The target is a bacterial tRNA (guanosine(18)-2'-O)-methyltransferase.

Target sequence: MQQWEKLLNEKKLSIEEQQRLWDFLSHYITPRRKTLFQEKIAHRTYHITVVVEDIYQERNASAVVRSAECFGVQSVHIIENHNEYKIAKGIAKGADKWVDLHIYDQKEQNNTEVCLQSLKAQGYRLVATTPHQDDCYIHELDLRYPTAFIMGGEKDGLTPTAMEMADAYVKIPIYGFTESFNLSVATAIILYESTRRLHQSDIKWQLSEELRLRKLIEWTLKSVSDANKLLARFFEEQASNAN

Starting nanobody, numbered sequentially along the chain: EVQLQASGGGLVQAGGSLRLSCAASGRTDSIFAMAWFRQAPGKEREFVTAIFRFGGRTSYTDSVKGRFTISRDNAKNTVYLEMNSLKPEDTAVYYCATRDPNVIGNYREADDLQYWGQGTQVTVSS

A model of the two together, with the target as the first chain:
Amino acid sequence: MQQWEKLLNEKKLSIEEQQRLWDFLSHYITPRRKTLFQEKIAHRTYHITVVVEDIYQERNASAVVRSAECFGVQSVHIIENHNEYKIAKGIAKGADKWVDLHIYDQKEQNNTEVCLQSLKAQGYRLVATTPHQDDCYIHELDLRYPTAFIMGGEKDGLTPTAMEMADAYVKIPIYGFTESFNLSVATAIILYESTRRLHQSDIKWQLSEELRLRKLIEWTLKSVSDANKLLARFFEEQASNAN
Amino acid sequence: EVQLQASGGGLVQAGGSLRLSCAASGRTDSIFAMAWFRQAPGKEREFVTAIFRFGGRTSYTDSVKGRFTISRDNAKNTVYLEMNSLKPEDTAVYYCATRDPNVIGNYREADDLQYWGQGTQVTVSS
Repeated sequence: MQQWEKLLNEKKLSIEEQQRLWDFLSHYITPRRKTLFQEKIAHRTYHITVVVEDIYQERNASAVVRSAECFGVQSVHIIENHNEYKIAKGIAKGADKWVDLHIYDQKEQNNTEVCLQSLKAQGYRLVATTPHQDDCYIHELDLRYPTAFIMGGEKDGLTPTAMEMADAYVKIPIYGFTESFNLSVATAIILYESTRRLHQSDIKWQLSEELRLRKLIEWTLKSVSDANKLLARFFEEQASNAN
Repeated sequence: EVQLQASGGGLVQAGGSLRLSCAASGRTDSIFAMAWFRQAPGKEREFVTAIFRFGGRTSYTDSVKGRFTISRDNAKNTVYLEMNSLKPEDTAVYYCATRDPNVIGNYREADDLQYWGQGTQVTVSS
């Protein structure tokens, strides 16, 4: 966690304070960058999230993160029950800059259970992306509820823990002799179809005003050369104005 | 945007039962979970139970497990808390609460919830 992230979390800023902070920080990025951030934030969502269980290849993990970012899926969850590959450290630079990346890599615990229990407590419907006798097609899935798609690794698929904890099962229609897609391709198809349907719906998938401000602040702090110094200066100026 | 109204509190003898209701109005289509919290005099609000919209998933704090049952009537936009085998230590003001569906947070944490009903007093006498 960056020093400025820790300070920002500790301050627990009001919406008005966050607006003032973003106004201050936006002077340190170009007008084009500011406009771009405002355009992109309008398409971000937590209504859909993606979980990837036990990826063996860094390239596939990076592709998942990139696909999520491209579709405006703001959070990605990476489960590593087999820490020998250290996939989280190998995720491509820049792909994780604009998304919330959550890593579950602790030893001596069931990281799948920890991740999925956390998502349940946040109110997510857990949807396994695997054939099942109770499955439906991705284009038929009810998207009215916050949904976490659980993607299995290439070699072993989803664990029994993930299958047992899932609330529903979804598949991509396949008409060929090949019975599955590459993990990163399956993820892109799932995220494309689900976000396409959300954008065409009256479901409230967009970020709240407070979350928009928080992400704009974070993106701006990630874009400036001396984020910690700028944040400290802002708080010093706020304290001086309070006197 | 979302208004919550808790009701059904009262005075009851130990071992008795009460049914609380939390009626939601306004933009109820955005409610994906409802939590009950309680606050005894001089204490902080504590989590009691929650119900999640899909799957009927429920969560209970250990001290009420097996005695309290949360349920939902979607047609009435109302959540119910059936409290059985009440004990004096269950005496508190009970609140229902929820949050914006596209906000990250834990429904077991009071600080993560945005919309709160007015409390309803539950008093369990010995």

All structures here are computed, and the effect of each substitution is inferred from how a model rates the predicted interface, with nothing measured.

The first variant changes the binder's phenylalanine 32 to arginine, phenylalanine 54 to leucine and aspartate 100 to glutamine. It ranks worse than the starting design, which remains the template. Phe32 in CDR1 and Phe54 in CDR2 both lie against the target's Tyr145, also reaching its Pro146 and Arg125 respectively, while Asp100 has no stable partner. The variant cannot be placed reliably, perhaps because both rings are gone.

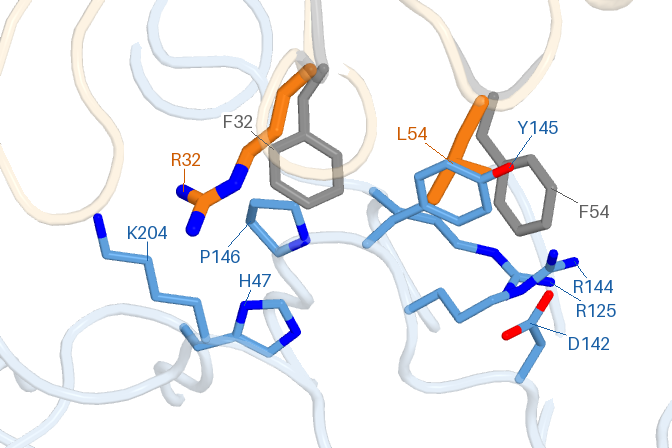
Phenylalanine 54 to leucine and phenylalanine 32 to arginine, overlaid on the earlier pose near Arg125, Tyr145 and Pro146, with old side chains gray, new ones orange and target residues blue. The close-ups each come from a single predicted structure, whose polar contacts are dashed; a bond that most other predictions lack is treated as absent in the text.

Changing alanine 33 to glycine in CDR1 sends computed binding down. Ala33 makes no lasting contact with the target, so contacts do not explain why the pose becomes uncertain. Glycine may make the loop too flexible.

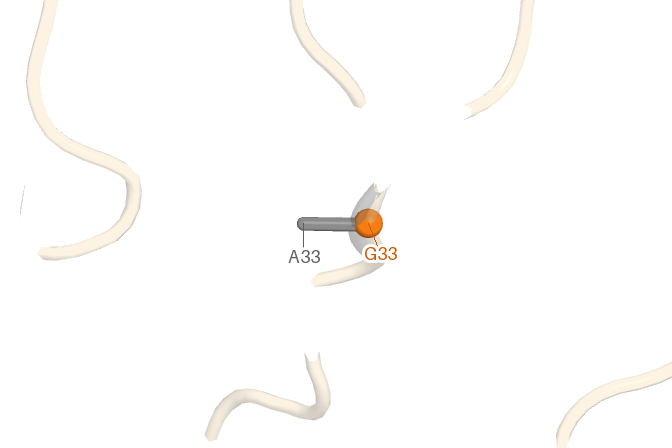
Alanine 33 to glycine, overlaid on the earlier pose, with no target residue close enough to draw.

Phenylalanine 32 to tyrosine, with asparagine 102 to valine, comes out behind in the prediction. Tyrosine keeps the ring but adds a hydroxyl. Valine cannot make the hydrogen bond that Asn102, in CDR3, offers the backbone of the target's Gln206. Either change could account for the unsettled pose.

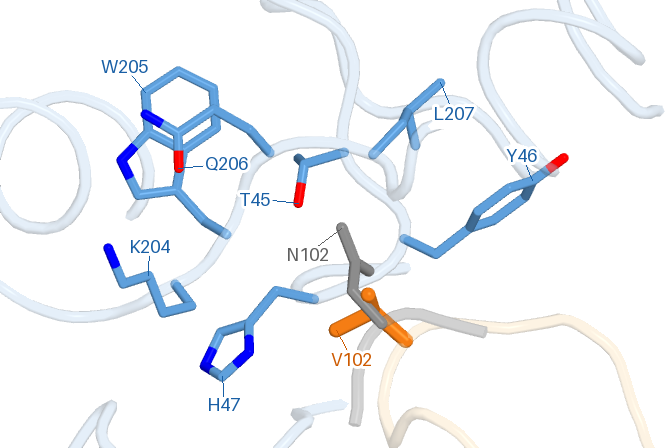
Asparagine 102 to valine, near the target's His47, Lys204 and Gln206.

The next variant combines arginine 53 to methionine, phenylalanine 54 to tyrosine and asparagine 102 to isoleucine, and it ranks worse. In the template, Arg53 and Phe54 both rest on the target's Tyr145. Altering them while removing the amide at 102 disturbs separate parts of the interface, and no dependable pose emerges.

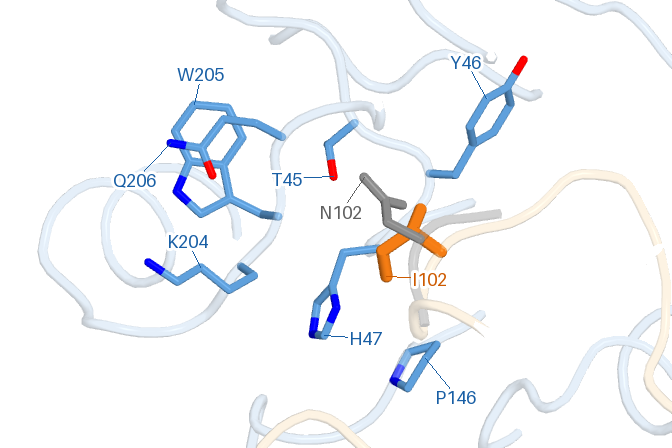
Asparagine 102 to isoleucine, near the target's His47, Lys204 and Gln206.

With glycine 105 to valine in CDR3, computed binding stays about level, and the template is kept. Both residues only graze the target's Ala121 and Gln122, so the added bulk finds little to grip. The binder's Phe32 slips off the target's Tyr145 at no evident cost.

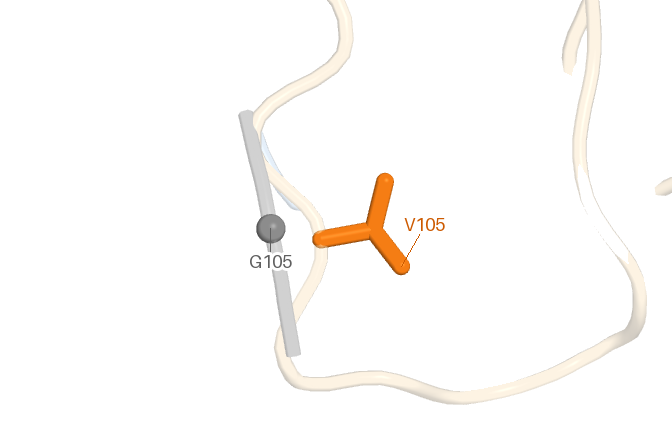
Glycine 105 to valine, with no target residue near enough to show.

Phenylalanine 52, phenylalanine 54 and arginine 57 each change to tyrosine, together with glycine 105 to histidine. The variant comes out behind in the prediction. Phe52 normally covers the target's Ala121 and Gly123, and Arg57 forms a salt bridge with its Asp167, despite lying near the like-charged Lys120. Tyrosine cannot keep that bridge, but the model's failure to settle on a pose cannot be traced to one substitution.

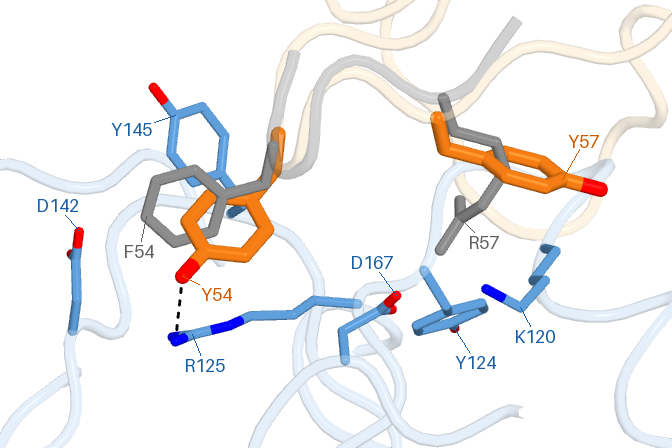
Arginine 57 and phenylalanine 54, each to tyrosine, near the target's Lys120, Arg125, Tyr145 and Asp167.

Computed binding goes down with phenylalanine 52 to valine, phenylalanine 54 to tryptophan and arginine 57 to methionine. These CDR2 changes shrink the side chain over the target's Ala121, enlarge the ring beside its Arg125 and remove the charge facing its Asp167. Placement is again unreliable, and the individual effects are unresolved.

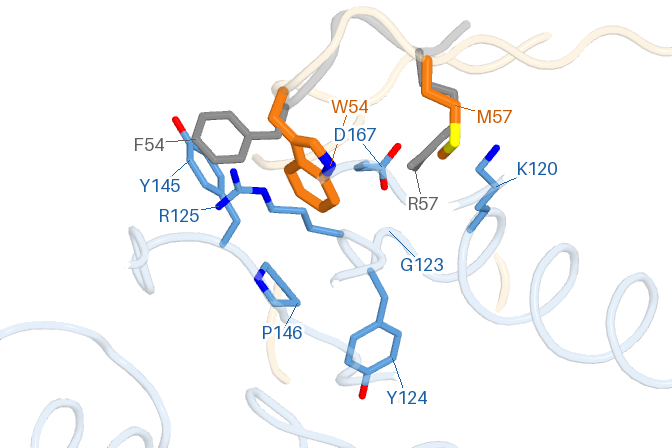
Phenylalanine 54 to tryptophan and arginine 57 to methionine, near the target's Lys120, Arg125, Tyr145 and Asp167.

Phenylalanine 32 to methionine ranks better and becomes the template. Met32 keeps the contact with the target's Pro146 and gives up the one with Tyr145, while the binder's Ile104 newly reaches the target's Leu211. A flexible, nonpolar chain may fit this spot more easily than a rigid ring.

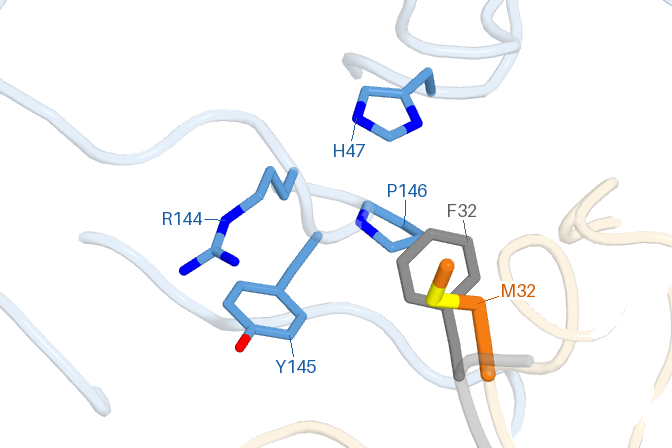
Phenylalanine 32 to methionine, beside the target's Tyr145 and Pro146.

Threonine 28 to isoleucine, isoleucine 104 to valine and arginine 108 to glutamate together come out ahead in the prediction, and all are carried forward. Position 28 has no steady partner before or after. The shorter Val104 stays on the target's Tyr46 but lets go of Leu211. Glu108 meets the target's Ala121, which Arg108 did not, and so does the binder's Asn106. Closer seating of CDR3 on that helix is a plausible source of the gain.

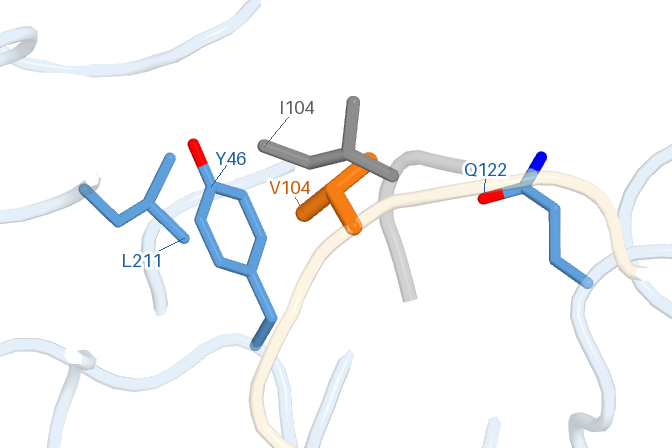
Isoleucine 104 to valine, with the target's Tyr46, Gln122 and Leu211.

A variant with methionine 34 to valine, arginine 57 to tyrosine and arginine 99 to asparagine ranks about the same, and is not adopted. Position 34 stays out of the interface. Tyr57 still leans on the target's Lys120, but loses arginine's salt bridge to Asp167 and its hydrogen bonds to the backbone of Lys120 and Tyr124. Asn99 drops the bond to the target's Gln122 backbone. New packing may compensate, including the binder's Phe52 and Pro101 against the target's Lys120 and Pro146 respectively.

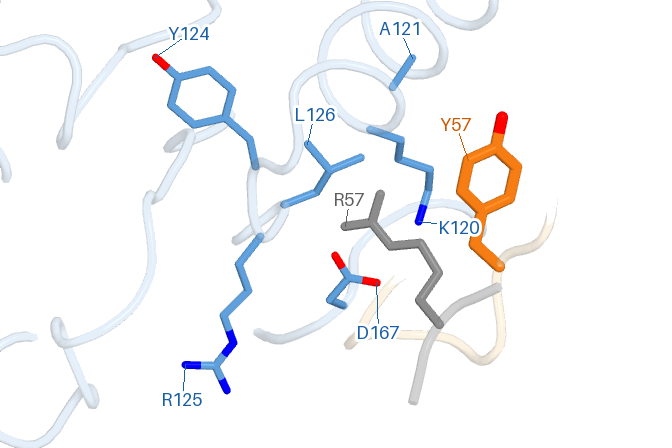
Arginine 57 to tyrosine, near the target's Lys120, Tyr124 and Asp167.

Phenylalanine 54 to isoleucine, asparagine 102 to histidine and aspartate 111 to histidine send computed binding sharply down. All the replaced residues engage the target: Phe54 at Arg125, Tyr145 and Asp167, Asn102 at the Gln206 backbone, and Asp111 through a salt bridge to Lys12. Losing the flat ring and the negative charge together could explain why no clear pose remains.

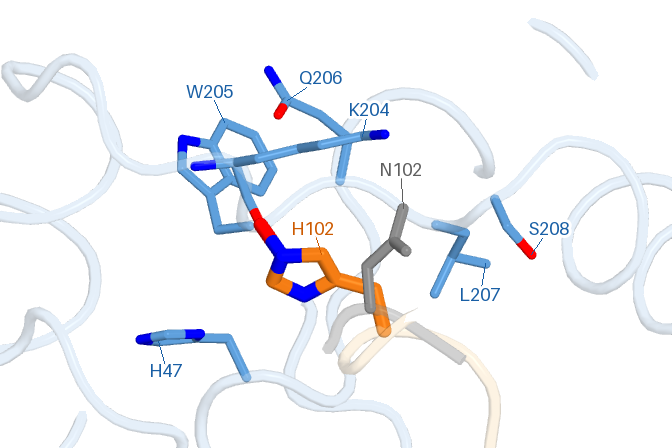
Asparagine 102 to histidine, near the target's His47, Lys204 and Gln206.

Alanine 33 to glycine, tried on the current template, ranks far worse. Ala33 still has no regular partner on the target, yet the pose again becomes uncertain. The repetition suggests that its methyl group supports the binder's own loop structure.

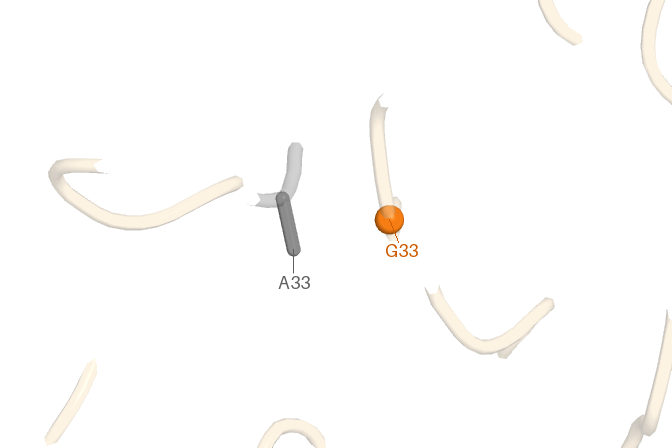
Alanine 33 to glycine, with no target residue within drawing distance.

Isoleucine 31 to asparagine, methionine 34 to valine, arginine 57 to tyrosine and aspartate 112 to glycine raise computed binding, giving a new template. Of these positions only 57 steadily touches the target, where tyrosine again keeps the Lys120 packing and gives up arginine's polar bonds. The pose shifts: the binder's Asp29 hydrogen-bonds to the target's Tyr145, and Pro101 settles against the same ring. Phe52 trades the target's Gly123 for Lys120, while Arg99 releases its Gln122. The changes at 34 and 57 brought no gain alongside Asn99, so the benefit may lie in the other substitutions or in keeping Arg99.

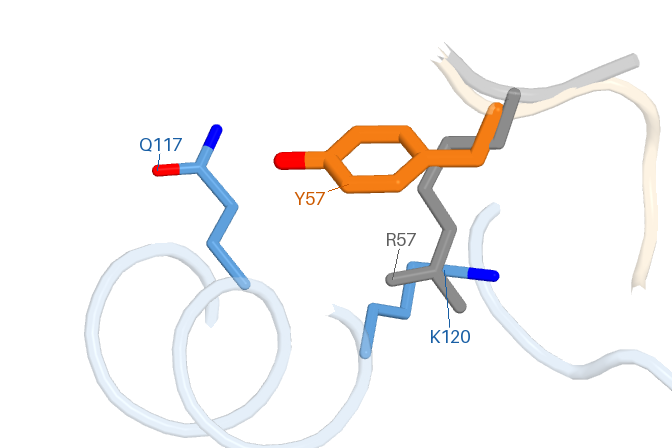
Arginine 57 to tyrosine near the target's Gln117 and Lys120, with the old binder overlaid on the new pose.

Asparagine 106 to tyrosine in CDR3 comes out behind in the prediction. Where asparagine only brushes the target, tyrosine presses on its Ala121 and Gln122 and hydrogen-bonds to Ser118 and Gln122. However, the binder's Tyr107 loses its packing with the target's Gln122 and Gly123, and Glu108 leaves Ala121. The ring may gain its contacts by displacing its neighbors.

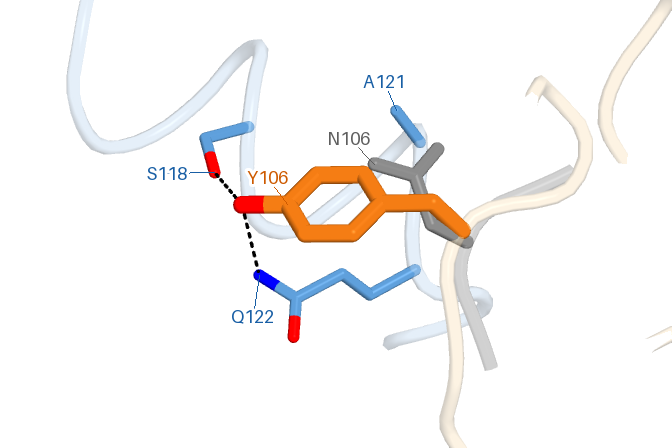
Asparagine 106 to tyrosine, against the target's Ser118, Ala121 and Gln122.

Phenylalanine 54 to tryptophan, paired with tyrosine 57 to threonine, ranks better, and both enter the template. Trp54 retains the contacts with the target's Tyr124, Arg125, Tyr145 and Asp167 and adds a hydrogen bond to the Gly123 backbone, for which its indole NH is suited. Thr57 both touches and hydrogen-bonds to the target's Lys120, and the binder's Thr58 backbone bonds to the target's Gln117. These gains seem to outweigh the packing that Tyr107 loses. Tryptophan appeared earlier in a losing variant, so its value may depend on its neighbors.

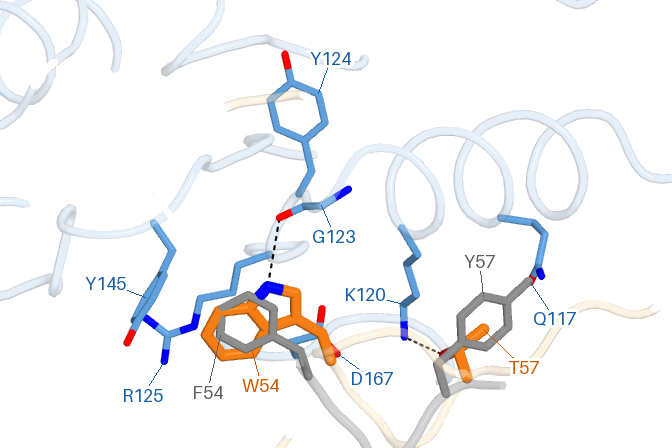
Phenylalanine 54 to tryptophan and tyrosine 57 to threonine, with the target's Lys120, Gly123, Arg125 and Tyr145.

Phenylalanine 52 to tyrosine, tryptophan 54 to phenylalanine, threonine 57 to tyrosine and glutamate 108 to arginine come out far behind in the prediction. Much of the packing survives, including that of position 108 on the target's Ala121, although Tyr52 no longer reaches Lys120. The CDR2 hydrogen bonds to the target's Gly123, Lys120 and Gln117 all disappear, which probably contributes to the drop.

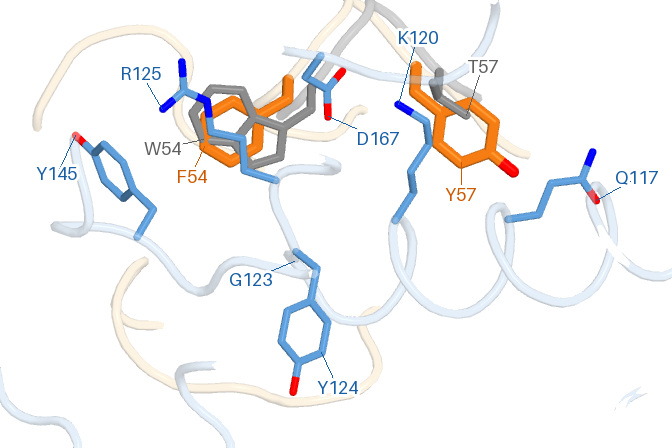
Tryptophan 54 to phenylalanine and threonine 57 to tyrosine, with the target's Gln117, Lys120, Gly123 and Tyr145.

With arginine 53 to tyrosine, glycine 55 to proline, threonine 58 to valine and glycine 105 to valine, computed binding falls steeply and the pose is ill defined. In the template, Arg53 rests on the target's Tyr145, Gly55 skims its Lys120 and Asp167, and the backbones of Thr58 and Gly105 bond to its Gln117 and Gln122 respectively. Replacing the glycines may forbid loop shapes these contacts need. Val105 was tolerated earlier, when that position made no such bond.

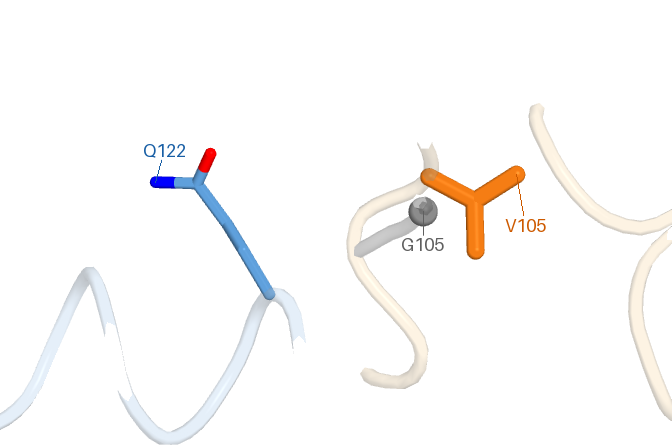
Glycine 105 to valine, beside the target's Gln122.

The best design is the template that acquired Trp54 and Thr57. It ranks far better than the start, and its interface is predicted with confidence.

Its sequence: EVQLQASGGGLVQAGGSLRLSCAASGRIDSNMAVAWFRQAPGKEREFVTAIFRWGGTTSYTDSVKGRFTISRDNAKNTVYLEMNSLKPEDTAVYYCATRDPNVVGNYEEADGLQYWGQGTQVTVSS

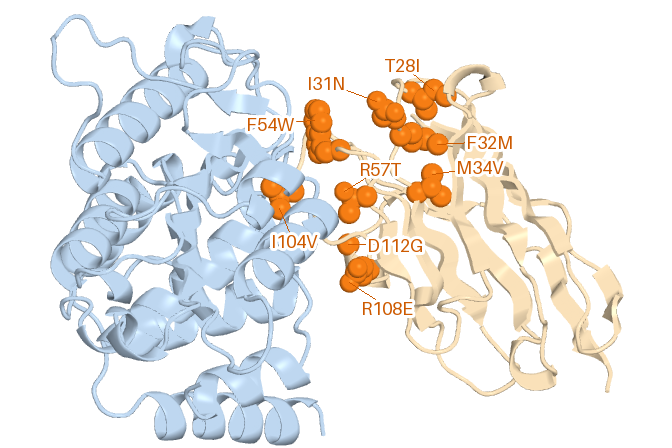
The whole final complex, with the target pale blue, the binder pale orange and side chains that differ from the start as orange spheres.

The predictions favor a binder that grips the end of the target's helix from Gln117 to Gln122 and the adjoining surface around Arg125 and Tyr145. In CDR2, they favor phenylalanine at 52 over the target's Lys120 and Ala121, and a large aromatic hydrogen-bond donor at 54 paired with a small hydroxyl side chain at 57. The salt bridge from 57 proves dispensable in the model. The binder's Asp29, Arg53 and Pro101 surround the target's Tyr145, and methionine is preferred to phenylalanine at 32. In CDR3, a compact hydrophobic residue at 104 meets the target's Tyr46, Tyr124 and Pro146, Glu108 lies against its Ala121, and the backbones of Gly105 and Tyr107 bond to its Gln122 and Ala121.

The predictions disfavor glycine at 33 and tyrosine at 106, each tested alone. More tentatively, since these changes came in groups, they argue against an aliphatic residue at 54, replacing Phe52 or Asn102, and stiffening the loops at Gly55 and Gly105.